Redesigning a nanobody against a helix and strand of TonB

A phenylalanine projecting from a helix is the landmark of this site on TonB, an energy transducer from Bacteroidota. Beside it lie a glycine in the same helix, a short strand and two stretches of loop. The binder was a nanobody, numbered sequentially here rather than by an antibody scheme.

The target, possibly one domain of the protein: MKVYYLILAVMISPLVGMSQVVEATESKEEVYTIVERMPEFPGGNKAMFEFLGNNIEYPPKAKAKNIQGKVYVNFTISKDGTIRDVKVLRKAHKLLDAEAVRVIKIMPDWIPGMQRGEMVSVSYNLPINFSLTGRKKKNKK

The starting nanobody: QVQLVESGGGLVQAGGSLRLSCAASGFTISNAIVYWYRQAPGKEREWVAAIIVGVGMTEYADSVKGRFTISRDNAKNTVYLQMNSLKPEDTAVYYCYVKGKDEYWGQGTQVTVSA

Structure prediction before any mutation:
Amino acid sequence: MKVYYLILAVMISPLVGMSQVVEATESKEEVYTIVERMPEFPGGNKAMFEFLGNNIEYPPKAKAKNIQGKVYVNFTISKDGTIRDVKVLRKAHKLLDAEAVRVIKIMPDWIPGMQRGEMVSVSYNLPINFSLTGRKKKNKK
Amino acid sequence: QVQLVESGGGLVQAGGSLRLSCAASGFTISNAIVYWYRQAPGKEREWVAAIIVGVGMTEYADSVKGRFTISRDNAKNTVYLQMNSLKPEDTAVYYCYVKGKDEYWGQGTQVTVSA
């Protein structure tokens, strides 16, 4: 998509010499939230869980301060499977939010959603939970 | 050498509770994904629950969601499966599983839920 502007103002010649502005228009496609077939991470929910396990990191500063919480990330899976418009829907803490967004942005392309036999863009919500619920023993001296 | 040892199985009445343990040796579970599977007599092994140990993120099969809770104790290098509101259909051998470079299975622990 490209935008350019052309002005032809110095001629008294035919109007065909008028400037023509071709604006790149942002395509406003409909984004669904519920469809007949929801988009799917390649390999399904098991593969998505494995992807998260292999790529997500507890932020060290958050871990050191015992900062925990659930981040709800919203993103759009386009009809070509690409991820866009990644945002935090419900915050937990800026360190956790940033890590949740980072891991979503590095996901592979998804299998797009389908409605009435057509691939469509779908808004998807993914909760990412950061928990330190494992027993942490402190040494006593 | 990687070892996974399950314990905590047994016989329990319907509605009862059990806590299974999966103790790991030969690696530190803090960077692992630990799975629980089960296999009932004459059935295929099925996934039950999983935990991304490093961040504490969990997932559950629909059949156990709300009744089972997976947790860990990194100091003991152990993952737990708390099983509440047990039903006869939960009767199975329960296995813990870790996928690293290779697949590692525990030997399993029997859970029997009587009516």
């Amino acid at each position: 998509m490209k935008v350019y502007y052309l002005i032809l103002a110095v001629m008294i010649s035919p109007l065909v010499g008028m400037s023509q502005v071709v604006e790149a228009t942002e395509s406003k496609e409909e984004v669904y939230t519920i469809v007949e077939r929801m988009p799917e991470f390649p390999g399904g929910n098991k593969a998505m869980f494995e992807f998260l396990g292999n790529n997500i990191e507890y932020p060290p500063k958050a871990k050191a301060k015992n900062i925990q919480g659930k981040v709800y990330v919203n993103f759009t899976i386009s009809k070509d499977g690409t991820i866009r418009d990644v945002k935090v829907l419900r915050k937990a803490h800026k360190l956790l939010d940033a890590e949740a967004v980072r891991v979503i942005k590095i996901m592979p392309d998804w299998i797009p959603g389908m409605q009435r036999g057509e691939m469509v863009s779908v808004s998807y919500n993914l909760p990412i939970n950061f928990s330190l619920t494992g027993r942490k023993k402190k040494n006593k001296k | 050498q990687v070892q996974l040892v399950e314990s905590g199985g047994g016989l329990v009445q319907a509605g009862g509770s059990l806590r299974l343990s999966c103790a790991a040796s030969g690696f530190t579970i803090s960077n692992a994904i630990v799975y629980w599977y089960r296999q009932a007599p004459g059935k295929e092994r099925e996934w039950v629950a999983a935990i991304i140990v490093g961040v504490g993120m969990t997932e559950y099969a629909d059949s156990v969601k709300g009744r089972f809770t997976i947790s860990r104790d990194n100091a003991k290098n152990t993952v737990y499966l708390q099983m509440n509101s047990l039903k006869p259909e939960d009767t199975a051998v329960y296995y813990c599983y870790v996928k690293g470079k290779d697949e590692y299975w525990g030997q399993g622990t029997q859970v029997t839920v009587s009516a």

All structures were computed, as was every verdict on whether an edit strengthened, weakened or preserved binding; nothing was measured.

In the starting model, the nanobody's I33, A50, I52 and E59 surrounded that phenylalanine, the target's F49. Nanobody Y35 hydrogen-bonded to target E50, V55 paired its backbone with target S131, and framework R72 hydrogen-bonded to the backbone of target S131 and T133. Each step edited the nanobody and was compared with the incumbent, the best design up to that point.

Step 1 was M57L in CDR2, and predicted binding was much weaker. The methionine had rested against the target's L52 and I128, between helix and strand, whereas the leucine variant could not be placed reliably. Leucine is just as hydrophobic but shorter and branched, so reach and flexibility may matter here.

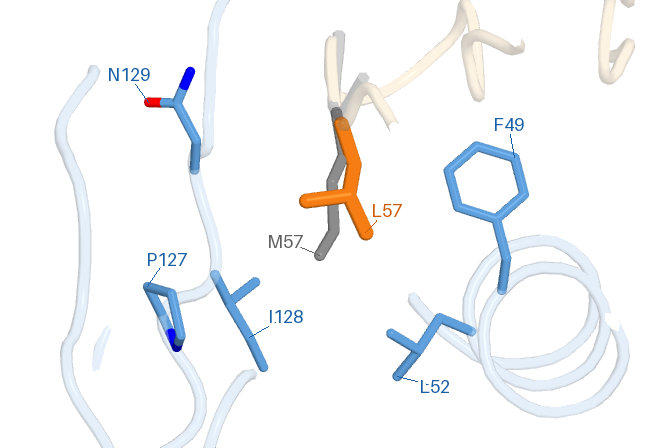
M57L near target F49, L52 and I128, with the old side chain gray, the new one orange and target residues blue. These views use one predicted model apiece and draw its polar contacts as dashes; the text goes by what most predictions agree on, which may be fewer bonds.

Step 2, E59D in CDR2, weakened predicted binding. The glutamate had lain against target F49, and with aspartate the binding mode became uncertain. Shortening the chain may have put the negative charge awkwardly close to the ring, whose face offers little to a carboxylate.

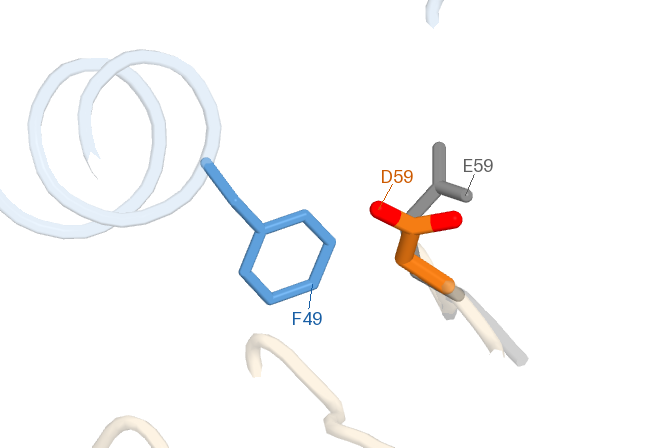
E59D beside target F49.

Step 3 tried E59N, and predicted binding was stronger. Asparagine kept the contact with target F49. It is about the size of aspartate but neutral, which suggests that removing charge beside the ring was what helped. This design became the incumbent.

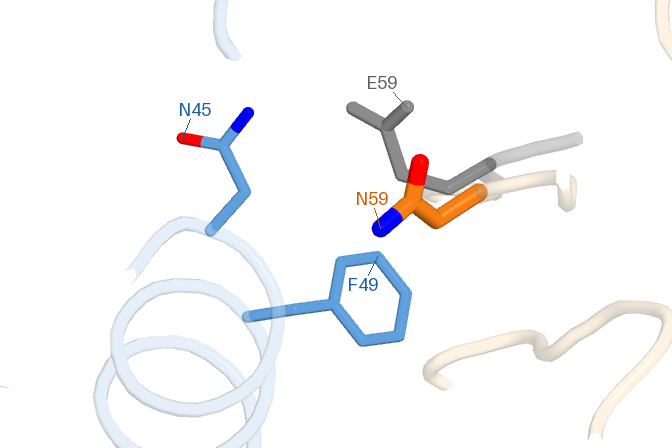
E59N with target N45 and F49.

Step 4, G54R in CDR2, left predicted binding about the same. The glycine had only grazed target Y58. Arginine made a salt bridge with the target's E57 and hydrogen bonds to the backbone of its G53 and I56. The cost of desolvating and immobilizing a long side chain may have cancelled those gains. The edit was not kept.

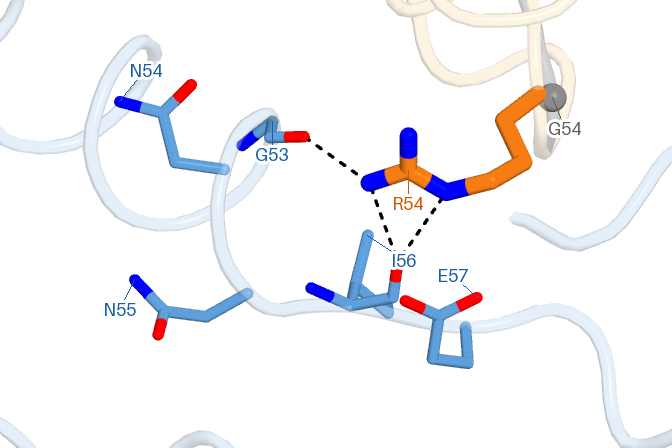
G54R near target G53, I56 and E57.

Step 5 was A50L, at the base of CDR2, and gave far weaker predicted binding. Alanine had touched target F49, but the leucine variant had no dependable placement. A larger hydrophobic group is a plausible partner for that ring, and the contacts do not explain the loss.

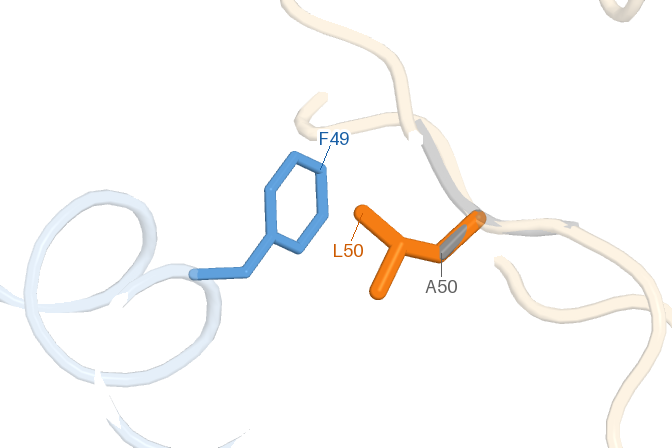
A50L beside target F49, with the variant overlaid on the earlier pose.

With step 6, I33Y in CDR1, predicted binding weakened sharply. Isoleucine had covered the target helix at F49, E50 and G53, and the tyrosine variant found no convincing fit. A glycine lets a partner come very close to a helix, and a bulky ring probably suited that close approach poorly.

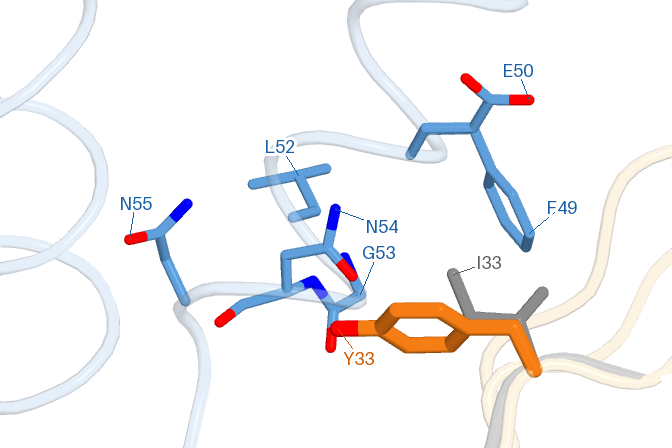
I33Y near target F49, E50 and G53, with the variant overlaid on the earlier pose.

Step 7, I52L in CDR2, made predicted binding much weaker. Both side chains touched the target's F49, L52 and G53, so the contacts alone give no explanation. Leucine branches one carbon farther from the backbone, which may have changed the fit against the helix or the shape of CDR2.

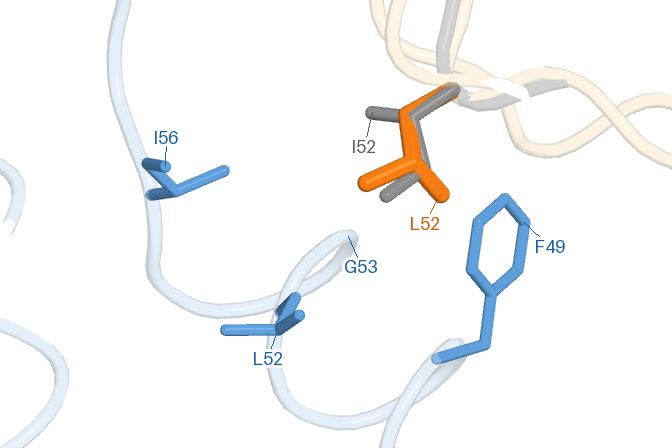
I52L against target F49, L52 and G53.

Step 8 introduced G56S in CDR2, and predicted binding was far weaker. The glycine had just brushed target N129 and S131, and the serine variant's position was unresolved. Glycine can adopt backbone angles that other residues resist, and this part of the loop may rely on them.

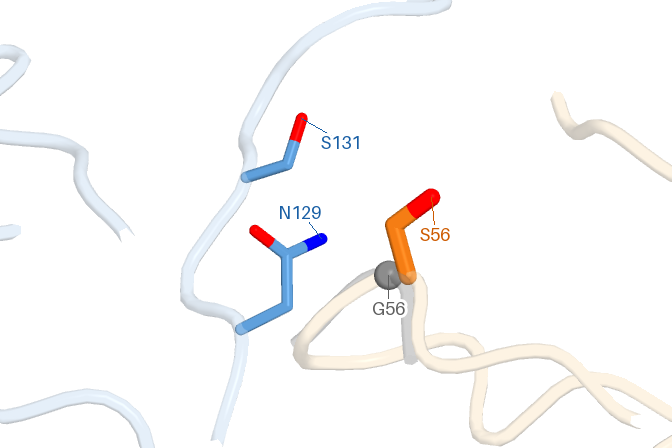
G56S near target N129 and S131.

Step 9 combined I51D+I52V in CDR2, with much weaker predicted binding. Nanobody I51 had scarcely reached target F49, while I52 had covered the target's F49, L52 and G53. No trustworthy complex emerged. Aspartate might have disturbed the nanobody's own packing, or valine might have been too short, but the two effects cannot be separated.

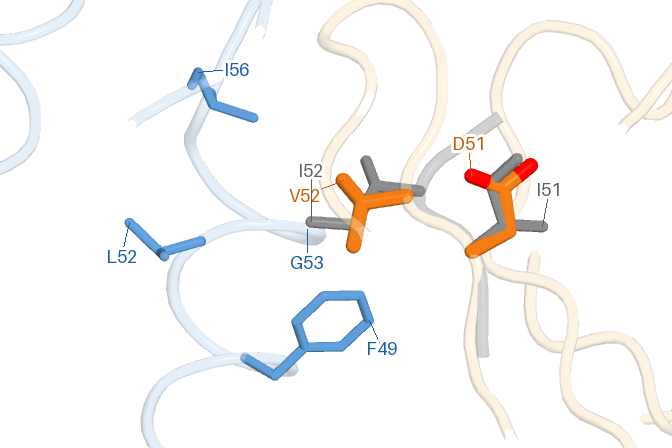
I51D+I52V near target F49, L52 and G53, with the variant overlaid on the earlier pose.

For step 10, I52M, predicted binding was again much weaker. Isoleucine's patch on the target's F49, L52 and G53 gave way to an uncertain binding mode. Since methionine and leucine are both hydrophobic, the position seemed to need isoleucine's particular shape.

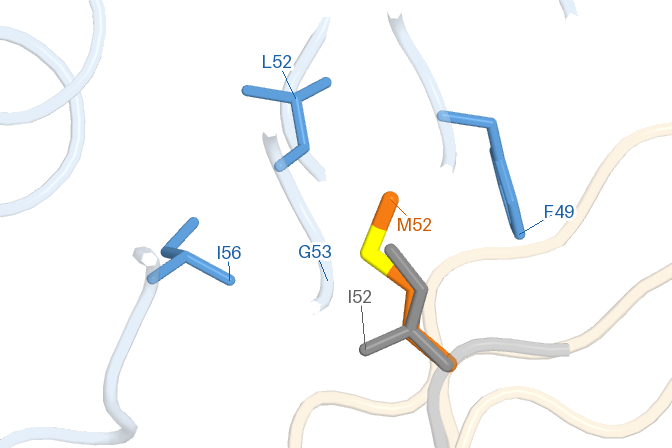
I52M with target F49, L52 and G53.

Step 11 paired V55I+T58E in CDR2 and strengthened predicted binding. Like valine, isoleucine nestled against the target's I56, Y58 and F130 and kept the backbone hydrogen bond with S131. Nanobody position 58 only skimmed target F49, before and after. An extra carbon could fill the hydrophobic patch better, but neither edit was tested alone, so the credit belongs to the pair. Both joined E59N in the incumbent.

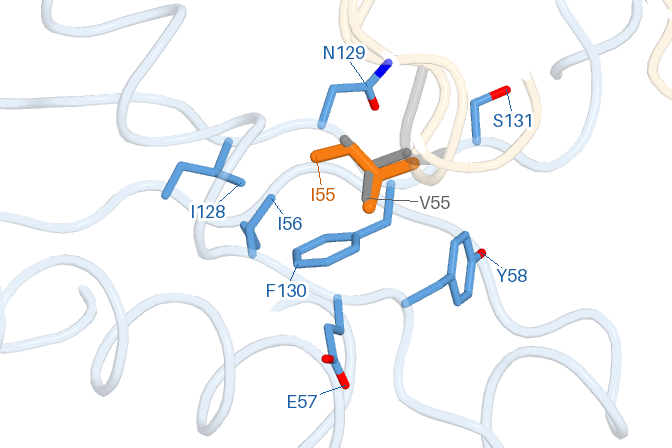
V55I with target I56, Y58, F130 and S131.

Step 12 was A50W+G56S, and predicted binding came out far weaker. Alanine had met target F49 and glycine had lightly touched target N129 and S131, but the double variant could not be positioned with confidence. Tryptophan may be too large here, although G56S had already done badly alone and could account for the loss.

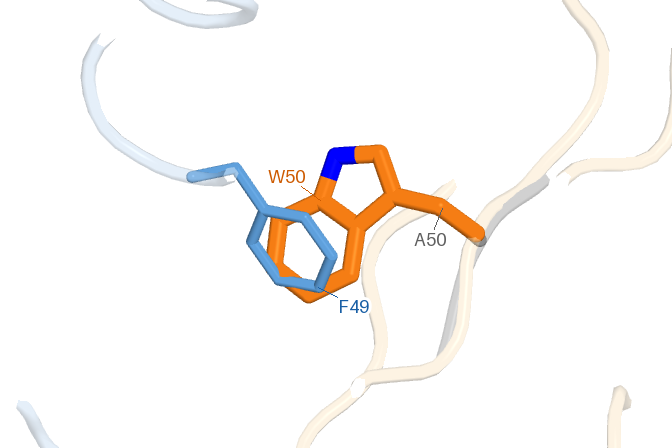
A50W beside target F49, with the variant overlaid on the earlier pose.

In step 13, G56D gave weaker predicted binding. Aspartate remained at the fringe of target N129 and S131 and now also grazed G134 and R135, without a salt bridge. The nanobody shifted, and its backbone bond to target S131 moved from I55 to G54. Its I55 lost target Y58 but gained I128, its I33 lost target E50, and its S30 gained a hydrogen bond to target K63. As with serine, replacing the glycine appeared to unsettle the loop's fit.

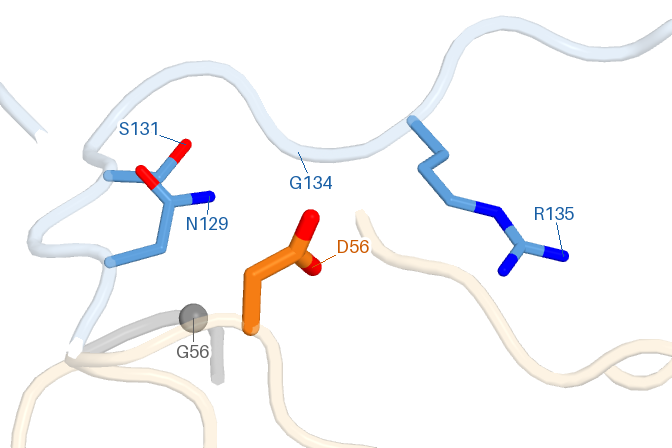
G56D near target N129, S131, G134 and R135.

Step 14, I33R, weakened predicted binding greatly. Arginine kept isoleucine's contacts with target E50 and G53, lost F49 and added a hydrogen bond to target N54. It formed no salt bridge with E50. A long, charged chain was probably a poor substitute for a compact hydrophobic one so close to the helix.

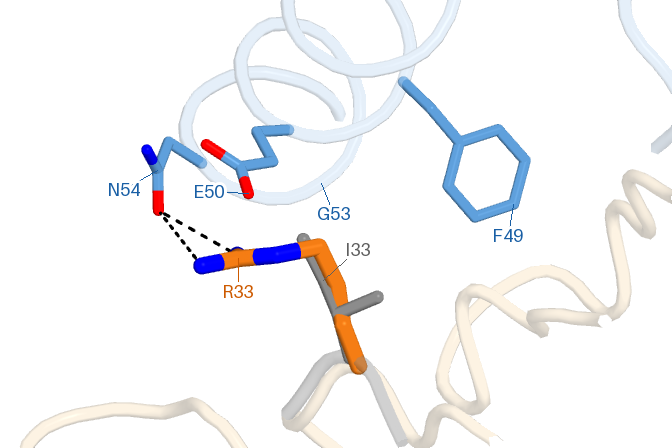
I33R with target F49, E50, G53 and N54.

Step 15 returned to A50L, and predicted binding was much stronger. Leucine leaned on target F49, as alanine had. Nanobody Y35 gained packing against target K46 and E50, and framework W47 also reached K46, while I33 let go of target F49 and I55 of target Y58. The larger side chain seemingly reseated the nanobody along the helix. This variant differed from the one in step 5 only by V55I+T58E, so leucine's benefit may depend on that background, though the contacts do not show why. A50L was carried forward.

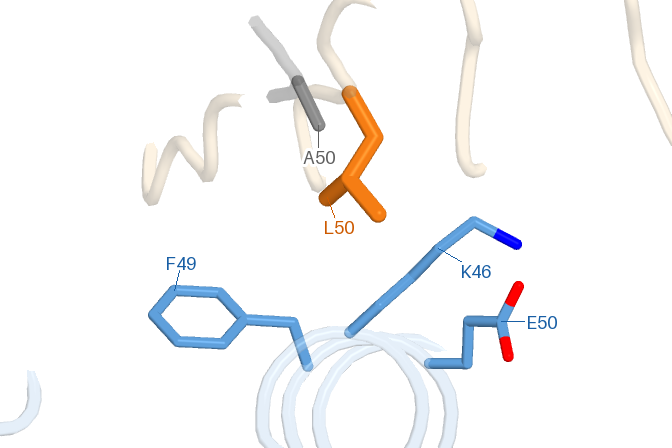
A50L with target K46, F49 and E50.

Step 16 tried I52P, and predicted binding was far weaker. Isoleucine had still been covering the target's F49, L52 and G53, and the proline variant had no reliable orientation. Proline has less reach and constrains the backbone, either of which could spoil the fit.

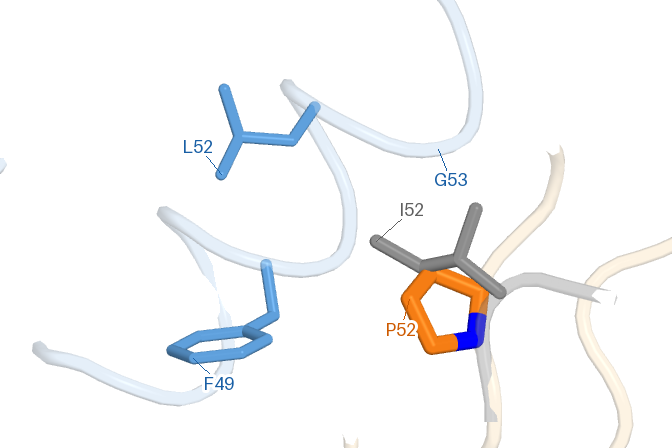
I52P near target F49, L52 and G53, with the variant overlaid on the earlier pose.

Step 17, I33V+L50T, produced much weaker predicted binding. Valine kept target G53 but lost E50, while threonine, smaller and more polar than leucine, still touched target F49. Nanobody I55 regained target Y58 but lost a hydrogen bond to S131. Both edits trimmed hydrophobic surface facing the helix, a likely cause, but neither can be blamed individually.

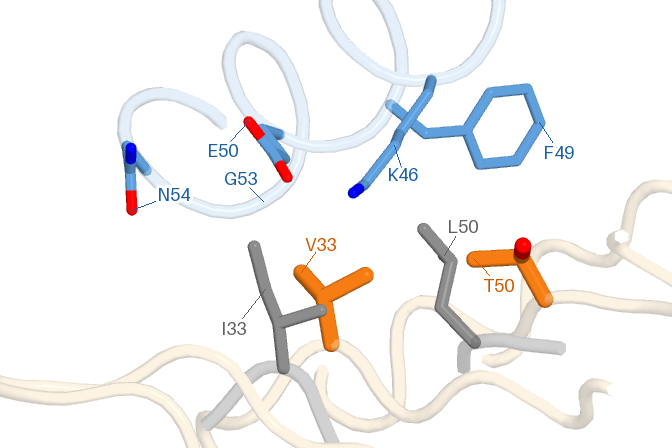
I33V+L50T with target F49, E50 and G53.

Step 18 was M57Y, and predicted binding weakened steeply. Methionine by then lay against target F49, I128 and N129, and the tyrosine variant could not be placed with any certainty. Together with the leucine result, this suggests that the space between helix and strand suits a slender, flexible chain.

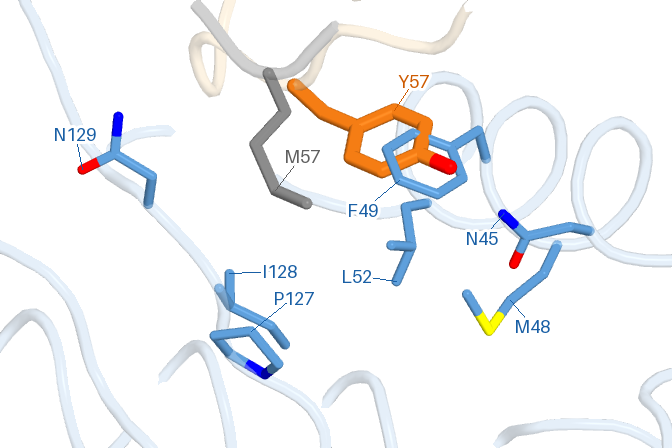
M57Y near target F49, I128 and N129, with the variant overlaid on the earlier pose.

The best design overall was the incumbent from step 15, carrying A50L+V55I+T58E+E59N. Its predicted binding was much stronger than that of the starting nanobody, and its interface was modelled with confidence.

The final sequence: QVQLVESGGGLVQAGGSLRLSCAASGFTISNAIVYWYRQAPGKEREWVALIIVGIGMENYADSVKGRFTISRDNAKNTVYLQMNSLKPEDTAVYYCYVKGKDEYWGQGTQVTVSA

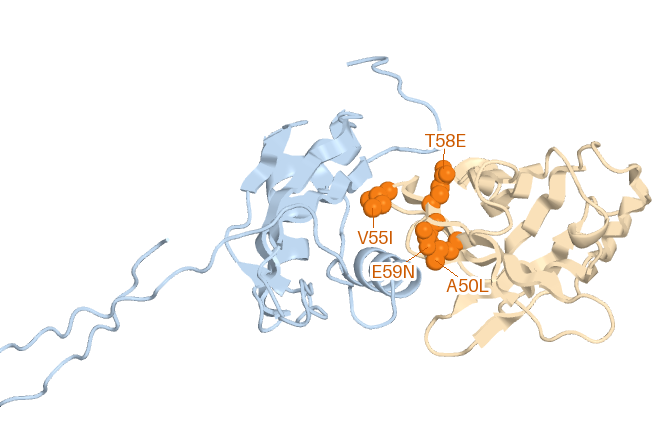
The final complex, with the target pale blue, the nanobody pale orange and side chains that differ from the start as orange spheres.

For this target, the predictions favored closely fitted, uncharged side chains around F49. On the nanobody, that meant isoleucine at 52, flexible methionine at 57, neutral asparagine at 59 and leucine at 50, the last only with V55I+T58E present. Compact, hydrophobic I33 covered the helix at target E50 and G53. Nanobody I55 met the target's I56 and F130 and paired its backbone with S131, while position 56 did best as glycine. Nanobody Y35, W47 and R72 supplied further contacts, with target K46, E50, S131 and T133, but were never varied.

The predictions argued against aromatic rings at nanobody positions 33 and 57, arginine at 33, an acid at 59, and even conservative hydrophobic swaps at 52 and 57. New polar contacts from positions 33 and 54 brought no predicted gain, so the fit against the helix and strand appeared to matter more than added hydrogen bonds.